We begin with a nanobody sitting against a helical patch of its target, a DUF1798 family protein from Planococcaceae.

The target: MTVRELSSTLYDECGKCLDRFYEMRELDAVADFYEDVKPYADIWHGKINEWQKESLLYIQQERPKYVHKPQIDTAAEGMTQFFVQSFYKETSKKRFIQTIQAAQYTLQTFIMAIDEKSKKHD

The starting nanobody: EVQLVESGGGLVQPGGSLRLSCAASGRTLSNYNMAWYRQAPGKGRELVAGISDGGSTLYADSVKGRFTISRDNAKNTLYLQMNSLRPEDTAVYYCVASFIGLRLLLRLGGGAGGYWGQGTLVTVSS

Here is the predicted structure of the unmutated complex.
């Protein structure tokens, strides 16, 4: 997958995390770590790690104005945590939502920067 | 929001087959874990079959080997192929889209999370 495709995929999953959190609370559901959470986390932590690596390579090569290493690292750290937190109805709502929104903002800003570079080559 | 409309229900003799369809609109099915639930007269709802957003499937023990869930992302449609039908399969069948995992849905038994269709009636009788 391209770094743009990875960024879009993670953006969509950030939104699903919020939806899952609300569904877990609505149902008063209890996730089992080994059956529910770990299979999900193994897949998505792998995708976050790939995204982080490819994004840093892209930034080194293309030098976009508004997205730098600290923002990529912060988003990767946040997603690593809140993807898992989305399964737990006990997760603190305010910080959880704020962290998701921050990661989505970084992902969206990065996608726009990639698209802007593509336009300039046309 | 996704809207779900089931079709394909009807009257069939024991041993017969039916194929249920669930057409989705508003959102793409590939974003959801999808499931078929059923509710027999006087009974609670139960998960029959599920397919995850990654394509993994799960079946209730009572339908394993007889029912097959599938998804056509190009048509935005979920299917349930029901073979070797029995009178105890008589129920209203519901299409469900959810953001929680299939095994958790199965453990919940008949929980009402997610988006539900209006149902299609399947009657298996002589």

All structures and outcomes here are computed predictions, untested by experiment. Numbering runs sequentially along each chain, without an antibody scheme.

From CDR3, Phe99 lies against the target's Lys16, Asp19 and Arg20, with backbone hydrogen bonds to Arg20 and Glu23. The binder's Ile100 and Leu104 meet target Met24, while its Arg107 pairs with target Glu35 and Asp36. Asn31 in CDR1 and Asp53 in CDR2 reach target Lys16. Each step alters the best binder so far, which we call the template.

The first step combines Ser98Asn, Ile100Leu and Leu108Phe. The serine hydrogen-bonds to target Glu23, the isoleucine contacts Glu23 and Met24, and the leucine grazes Leu27 and Ala29. The variant's predicted binding falls far short of the template's. It cannot be placed reliably, so contacts offer no explanation.

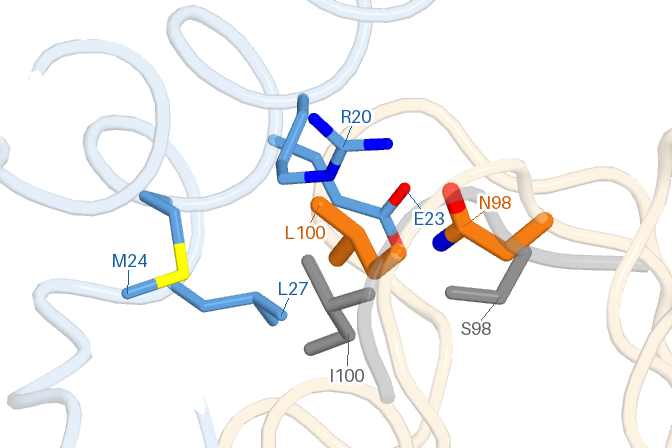
Ile100Leu and Ser98Asn overlaid on the template pose, with old side chains gray, new ones orange, and target Glu23 and Met24 blue. Here and below, any dashes link polar atoms that lie close in one sampled model; the discussion ignores those that don't recur across predictions.

Next, Ile100Leu comes with Arg103Lys, where the arginine only brushes target Glu35 and Asp36. Under these substitutions, modelled binding is better, and this becomes the template. Leu100 keeps the isoleucine's contacts, Lys103 forms a salt bridge with target Glu35, and binder Asp53 loses its like-charge encounter with target Glu13. The shorter lysine may position its charge better.

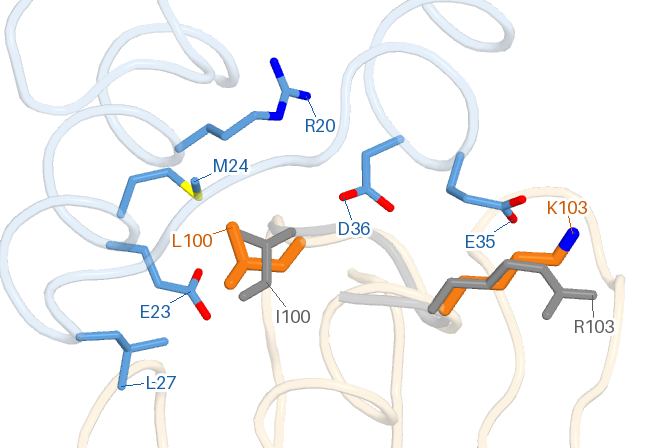
Ile100Leu and Arg103Lys with target Glu23, Met24, Glu35 and Asp36.

Arg107Phe replaces an arginine now paired with target Asp36. In simulations, the variant binds far less favorably than the template. No dependable pose emerges, but an uncharged ring cannot make that salt bridge, which probably helps anchor the loop.

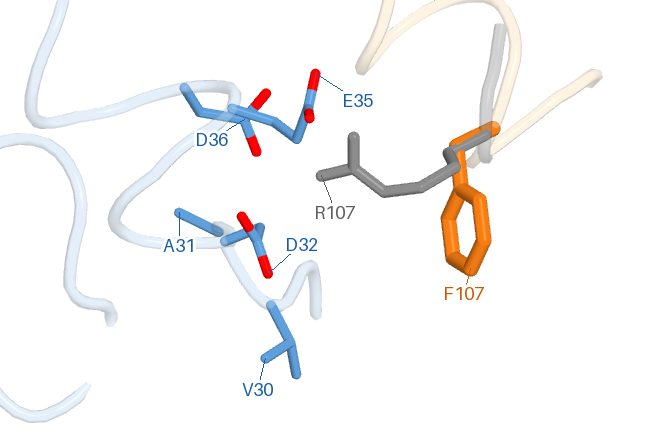
Arg107Phe on the template pose, near target Glu35 and Asp36.

Now take Phe99Tyr, Leu104Asn and Gly111Trp. The phenylalanine lies along the target's Lys16 to Arg20 stretch, the leucine contacts Met24 and Asp36, and the glycine skims Leu27. Predicted affinity is greatly reduced, and the placement is uncertain. A polar asparagine may suit the methionine poorly, though any of the three could be responsible.

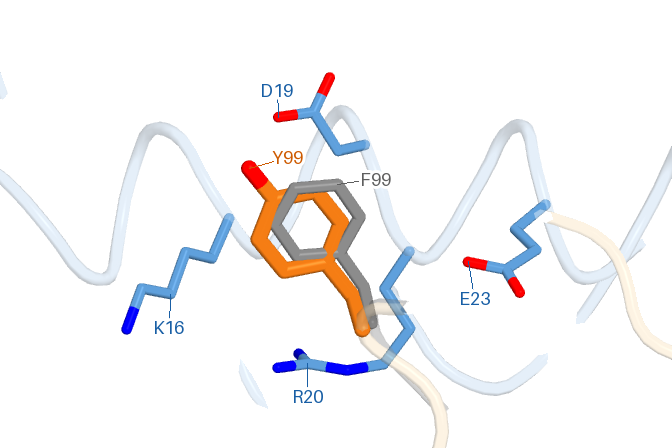
Phe99Tyr on the template pose, beside target Lys16, Asp19 and Arg20.

Asp53Gly, Phe99Met and Leu100Val change the salt-bridge partner of target Lys16, that same ring, and the leucine against target Glu23 and Met24. In computed binding, this variant underperforms the template. It sits differently: Met99 meets target Tyr40, Ile43 and Trp44, Val100 meets target Phe87, and Gly53 has no lasting partner. Perhaps too little remains to hold the original pose.

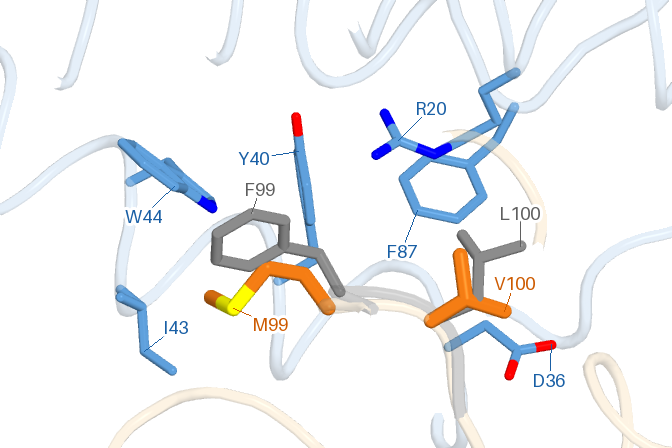
Phe99Met and Leu100Val with target Tyr40, Ile43, Trp44 and Phe87, the old binder overlaid on the new pose.

Leu104Val, Gly111Ala and Ala112Met alter the leucine on target Met24 and Asp36, plus two small residues at the edge of target Leu27. Binding is predicted to be much worse, with no settled pose. Valine may lack the leucine's reach, but it is not tested alone.

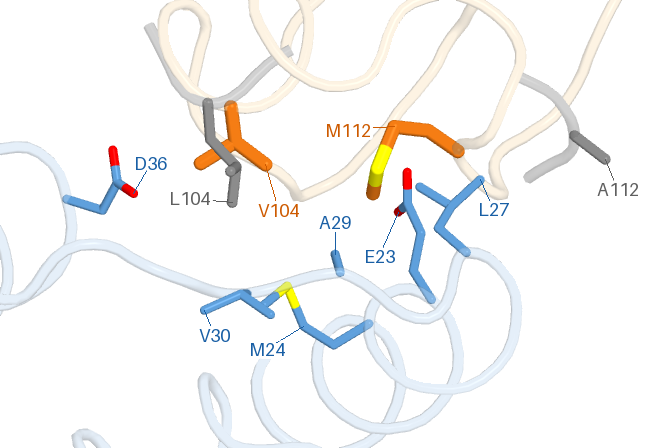
Leu104Val and Ala112Met on the template pose, near target Met24, Leu27 and Asp36.

Then come Asn31Pro and Leu100Asp. The asparagine lightly touches target Lys16, and the leucine rests against Glu23 and Met24. The modelled variant binds far less favorably and has no reliable placement. Aspartate would bring a negative charge beside target Glu23, while proline could distort CDR1.

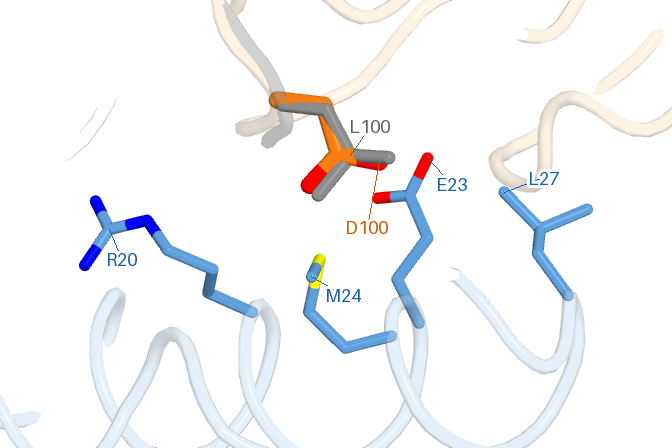
Leu100Asp on the template pose, beside target Glu23 and Met24.

Arg27Lys, Phe99Met and Gly114Asp replace a CDR1 arginine without a steady partner, the ring on the target helix, and a glycine grazing target Glu23 and Glu26. Expected affinity drops sharply, leaving the pose unresolved. Losing the ring and adding an acid near two glutamates are both plausible costs.

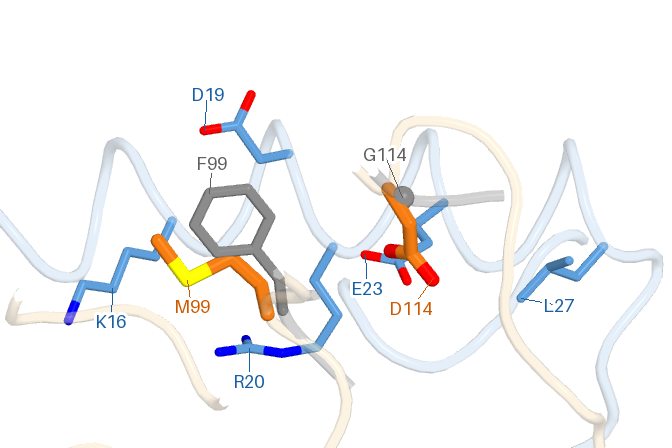
Phe99Met and Gly114Asp on the template pose, with target Lys16, Arg20 and Glu23.

Gly111Arg changes only a glycine that skims target Leu27. The variant's predicted binding outperforms the template's, so we carry it forward. Arg111 hydrogen-bonds to the backbone of target Leu27, although binder Asp53 again lies near target Glu13. The gain likely comes from a long hydrogen-bond donor reaching where glycine cannot, with a charge that suits this acidic region.

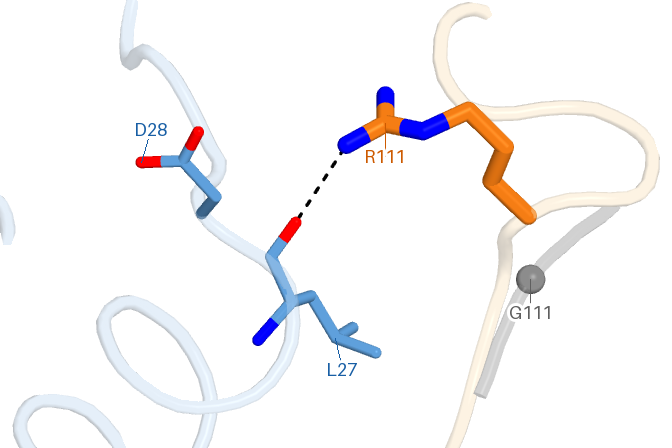
Gly111Arg with target Leu27 and Asp28.

Nearby, Gly113Thr replaces a glycine in faint contact with target Glu23 and Leu27. Under this substitution, computed binding is far worse. Thr113 does settle against target Leu27, so the contacts don't explain the loss. The loop may need glycine's backbone freedom here.

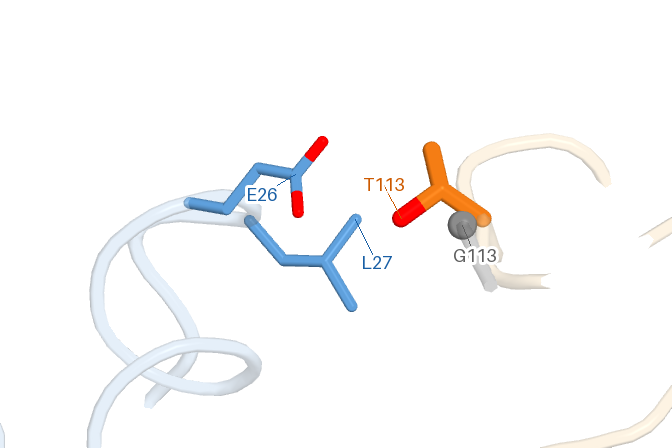
Gly113Thr with target Glu26 and Leu27.

Leu100Ile returns the residue against target Glu23 and Met24 to its starting identity. In simulations, the variant binds about as favorably as the template, which keeps its leucine. Both isomers make the same contacts, and their similar showing hints that Lys103 supplied the gain in the second step.

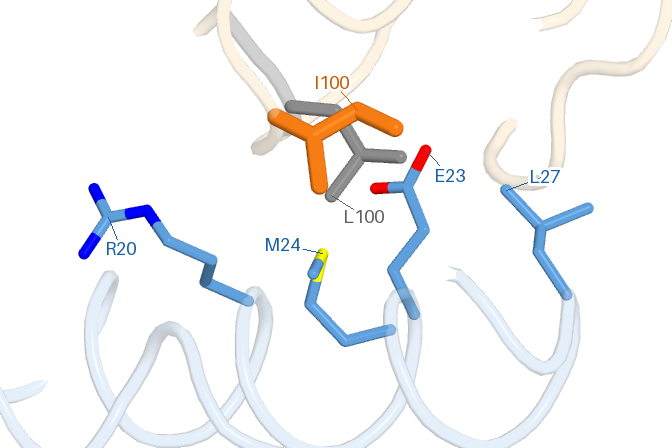
Leu100Ile with target Glu23 and Met24.

Leu104Tyr changes the other leucine touching target Met24. Predicted affinity is much reduced. No pose can be trusted, but a large, rigid phenol may fit poorly in the space that leucine fills.

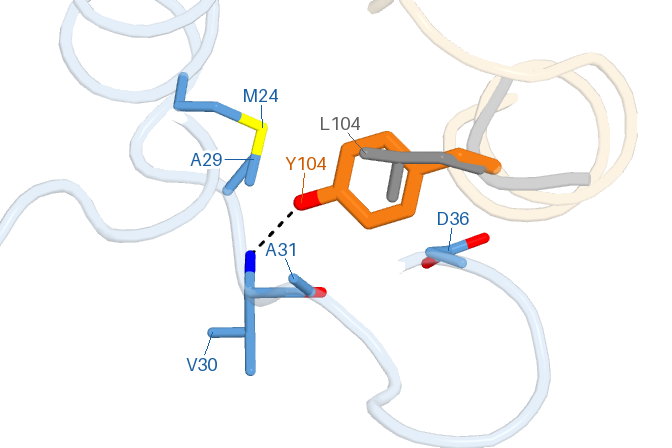
Leu104Tyr on the template pose, near target Met24, Val30 and Asp36.

Now we combine Leu100Ile, Lys103Arg and Arg111Leu, affecting the contact with target Glu23 and Met24, the salt bridge to Glu35 and the hydrogen bond to Leu27. Modelled binding falls below the template's. Ile100 keeps its partners, but Arg103 finds no steady one, Leu111 merely brushes target Leu27, and binder Phe99 loses contact with target Lys16. Since Leu100Ile alone made little difference, the lost polar contacts are the likelier cause.

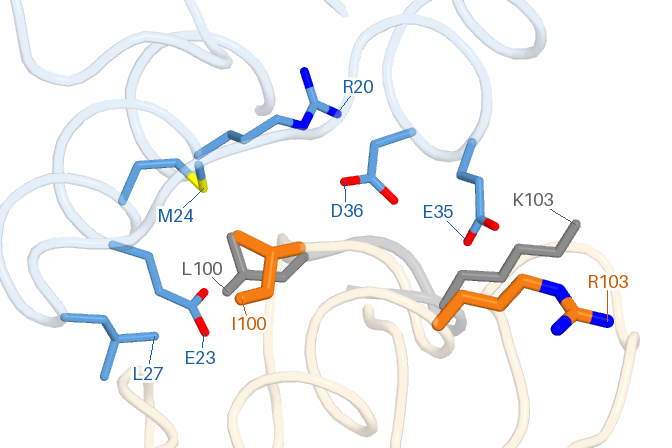
Leu100Ile and Lys103Arg with target Glu23, Met24 and Glu35.

Lys103Tyr and Leu108Trp replace the lysine paired with target Glu35 and a leucine now resting on Ala29. With both in place, expected binding is far worse, and the binder has no clear position. Losing the charge, crowding the target's loop, or both could account for it.

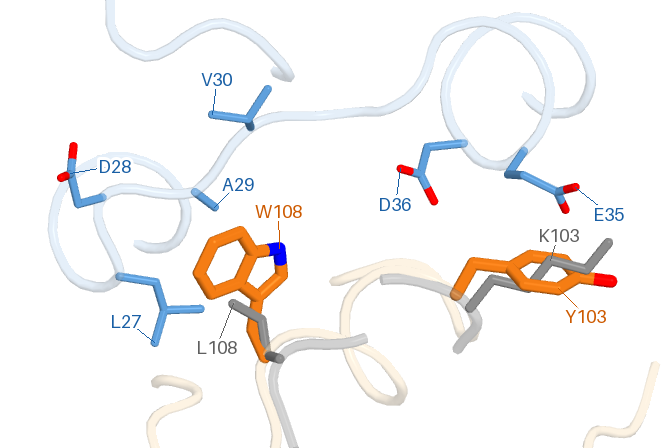
Lys103Tyr and Leu108Trp on the template pose, near target Ala29 and Glu35.

Consider Asp53Gln, Leu108Ile and Arg111Phe. The aspartate pairs with target Lys16 close to Glu13, the leucine contacts Ala29, and the arginine bonds to Leu27's backbone. The simulated variant binds much less favorably, without a dependable pose. Any relief of repulsion from target Glu13 is probably outweighed by the lost salt bridge and hydrogen bond.

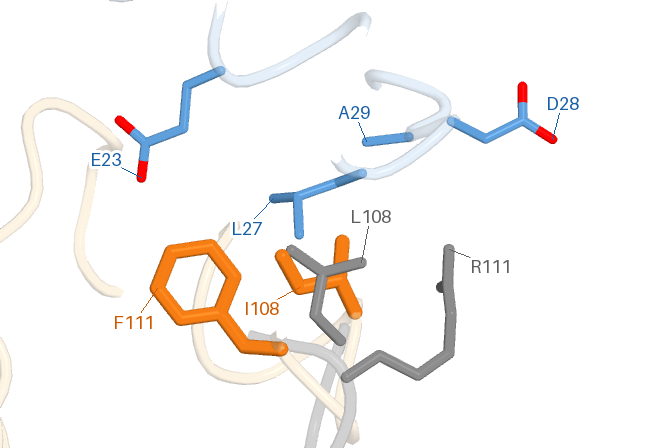
Leu108Ile and Arg111Phe on the template pose, near target Leu27, Asp28 and Ala29.

Asp53Glu and Leu100Trp enlarge the acid beside target Lys16 and the hydrophobic residue on target Glu23 and Met24. Computed affinity falls steeply, and the placement is doubtful. Because glutamate keeps the charge, tryptophan's bulk is the more obvious suspect, though the two are not separated.

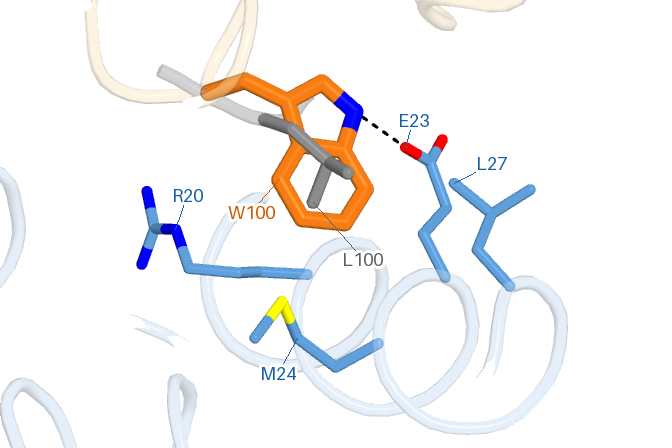
Leu100Trp on the template pose, beside target Glu23 and Met24.

Asn31Tyr, Ala112Gly and Gly114Tyr change residues that lightly touch target Lys16, Leu27 and Glu23, respectively. In predicted binding, the variant outperforms the template and takes its place. Tyr31 lies against target Lys16, with a backbone hydrogen bond to it, and Gly112 still only grazes target Leu27. Tyr114 rests on target Glu23 and Glu26 and hydrogen-bonds to the latter. The rings plausibly help by covering the carbon stretches of these charged side chains, but no single substitution can take the credit.

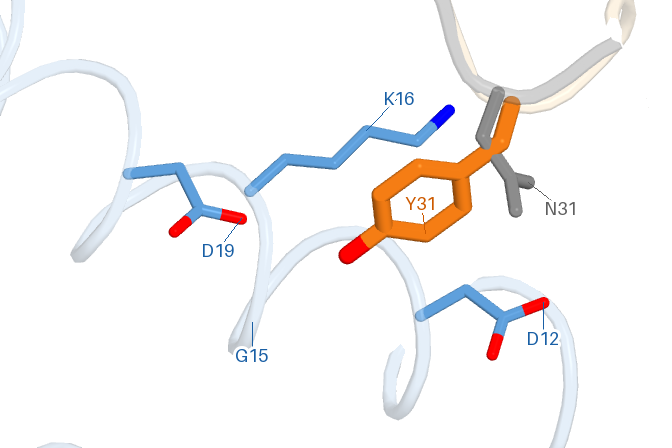
Asn31Tyr with target Asp12, Gly15, Lys16 and Asp19.

That variant is the best overall, carrying Asn31Tyr, Ile100Leu, Arg103Lys, Gly111Arg, Ala112Gly and Gly114Tyr. Its interface is confidently modelled, and its predicted binding is far better than the starting design's.

Its sequence: EVQLVESGGGLVQPGGSLRLSCAASGRTLSYYNMAWYRQAPGKGRELVAGISDGGSTLYADSVKGRFTISRDNAKNTLYLQMNSLRPEDTAVYYCVASFLGLKLLLRLGGRGGYYWGQGTLVTVSS

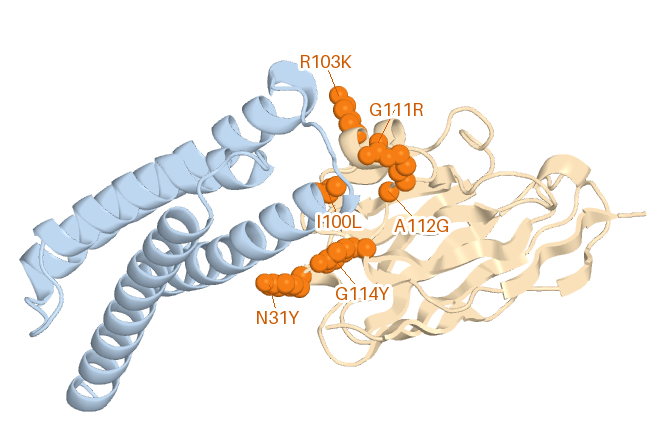
The final complex, target pale blue and binder pale orange, with side chains that differ from the start as orange spheres.

So what does this target want? The predictions favor a hydrophobic CDR3 core: Phe99 along the target helix, leucine or isoleucine at 100 and Leu104 against target Met24, and Leu108 by target Ala29. Around it they favor positive side chains, with Lys103 facing target Glu35, Arg107 facing target Asp36, and Arg111 reaching the backbone of target Leu27 and Asp28. The best design also keeps Asp53 and Ser98 as polar partners for target Lys16 and Glu23, and adds tyrosines at 31 and 114.

The clearest things to avoid, each tested alone, are phenylalanine at binder position 107, tyrosine at 104 and threonine at 113. Combined substitutions also argue, less directly, against replacing Phe99 or putting an acid or a bulky ring at 100. Overall, the predictions favor preserving the size and shape of the core while adding contacts around its rim.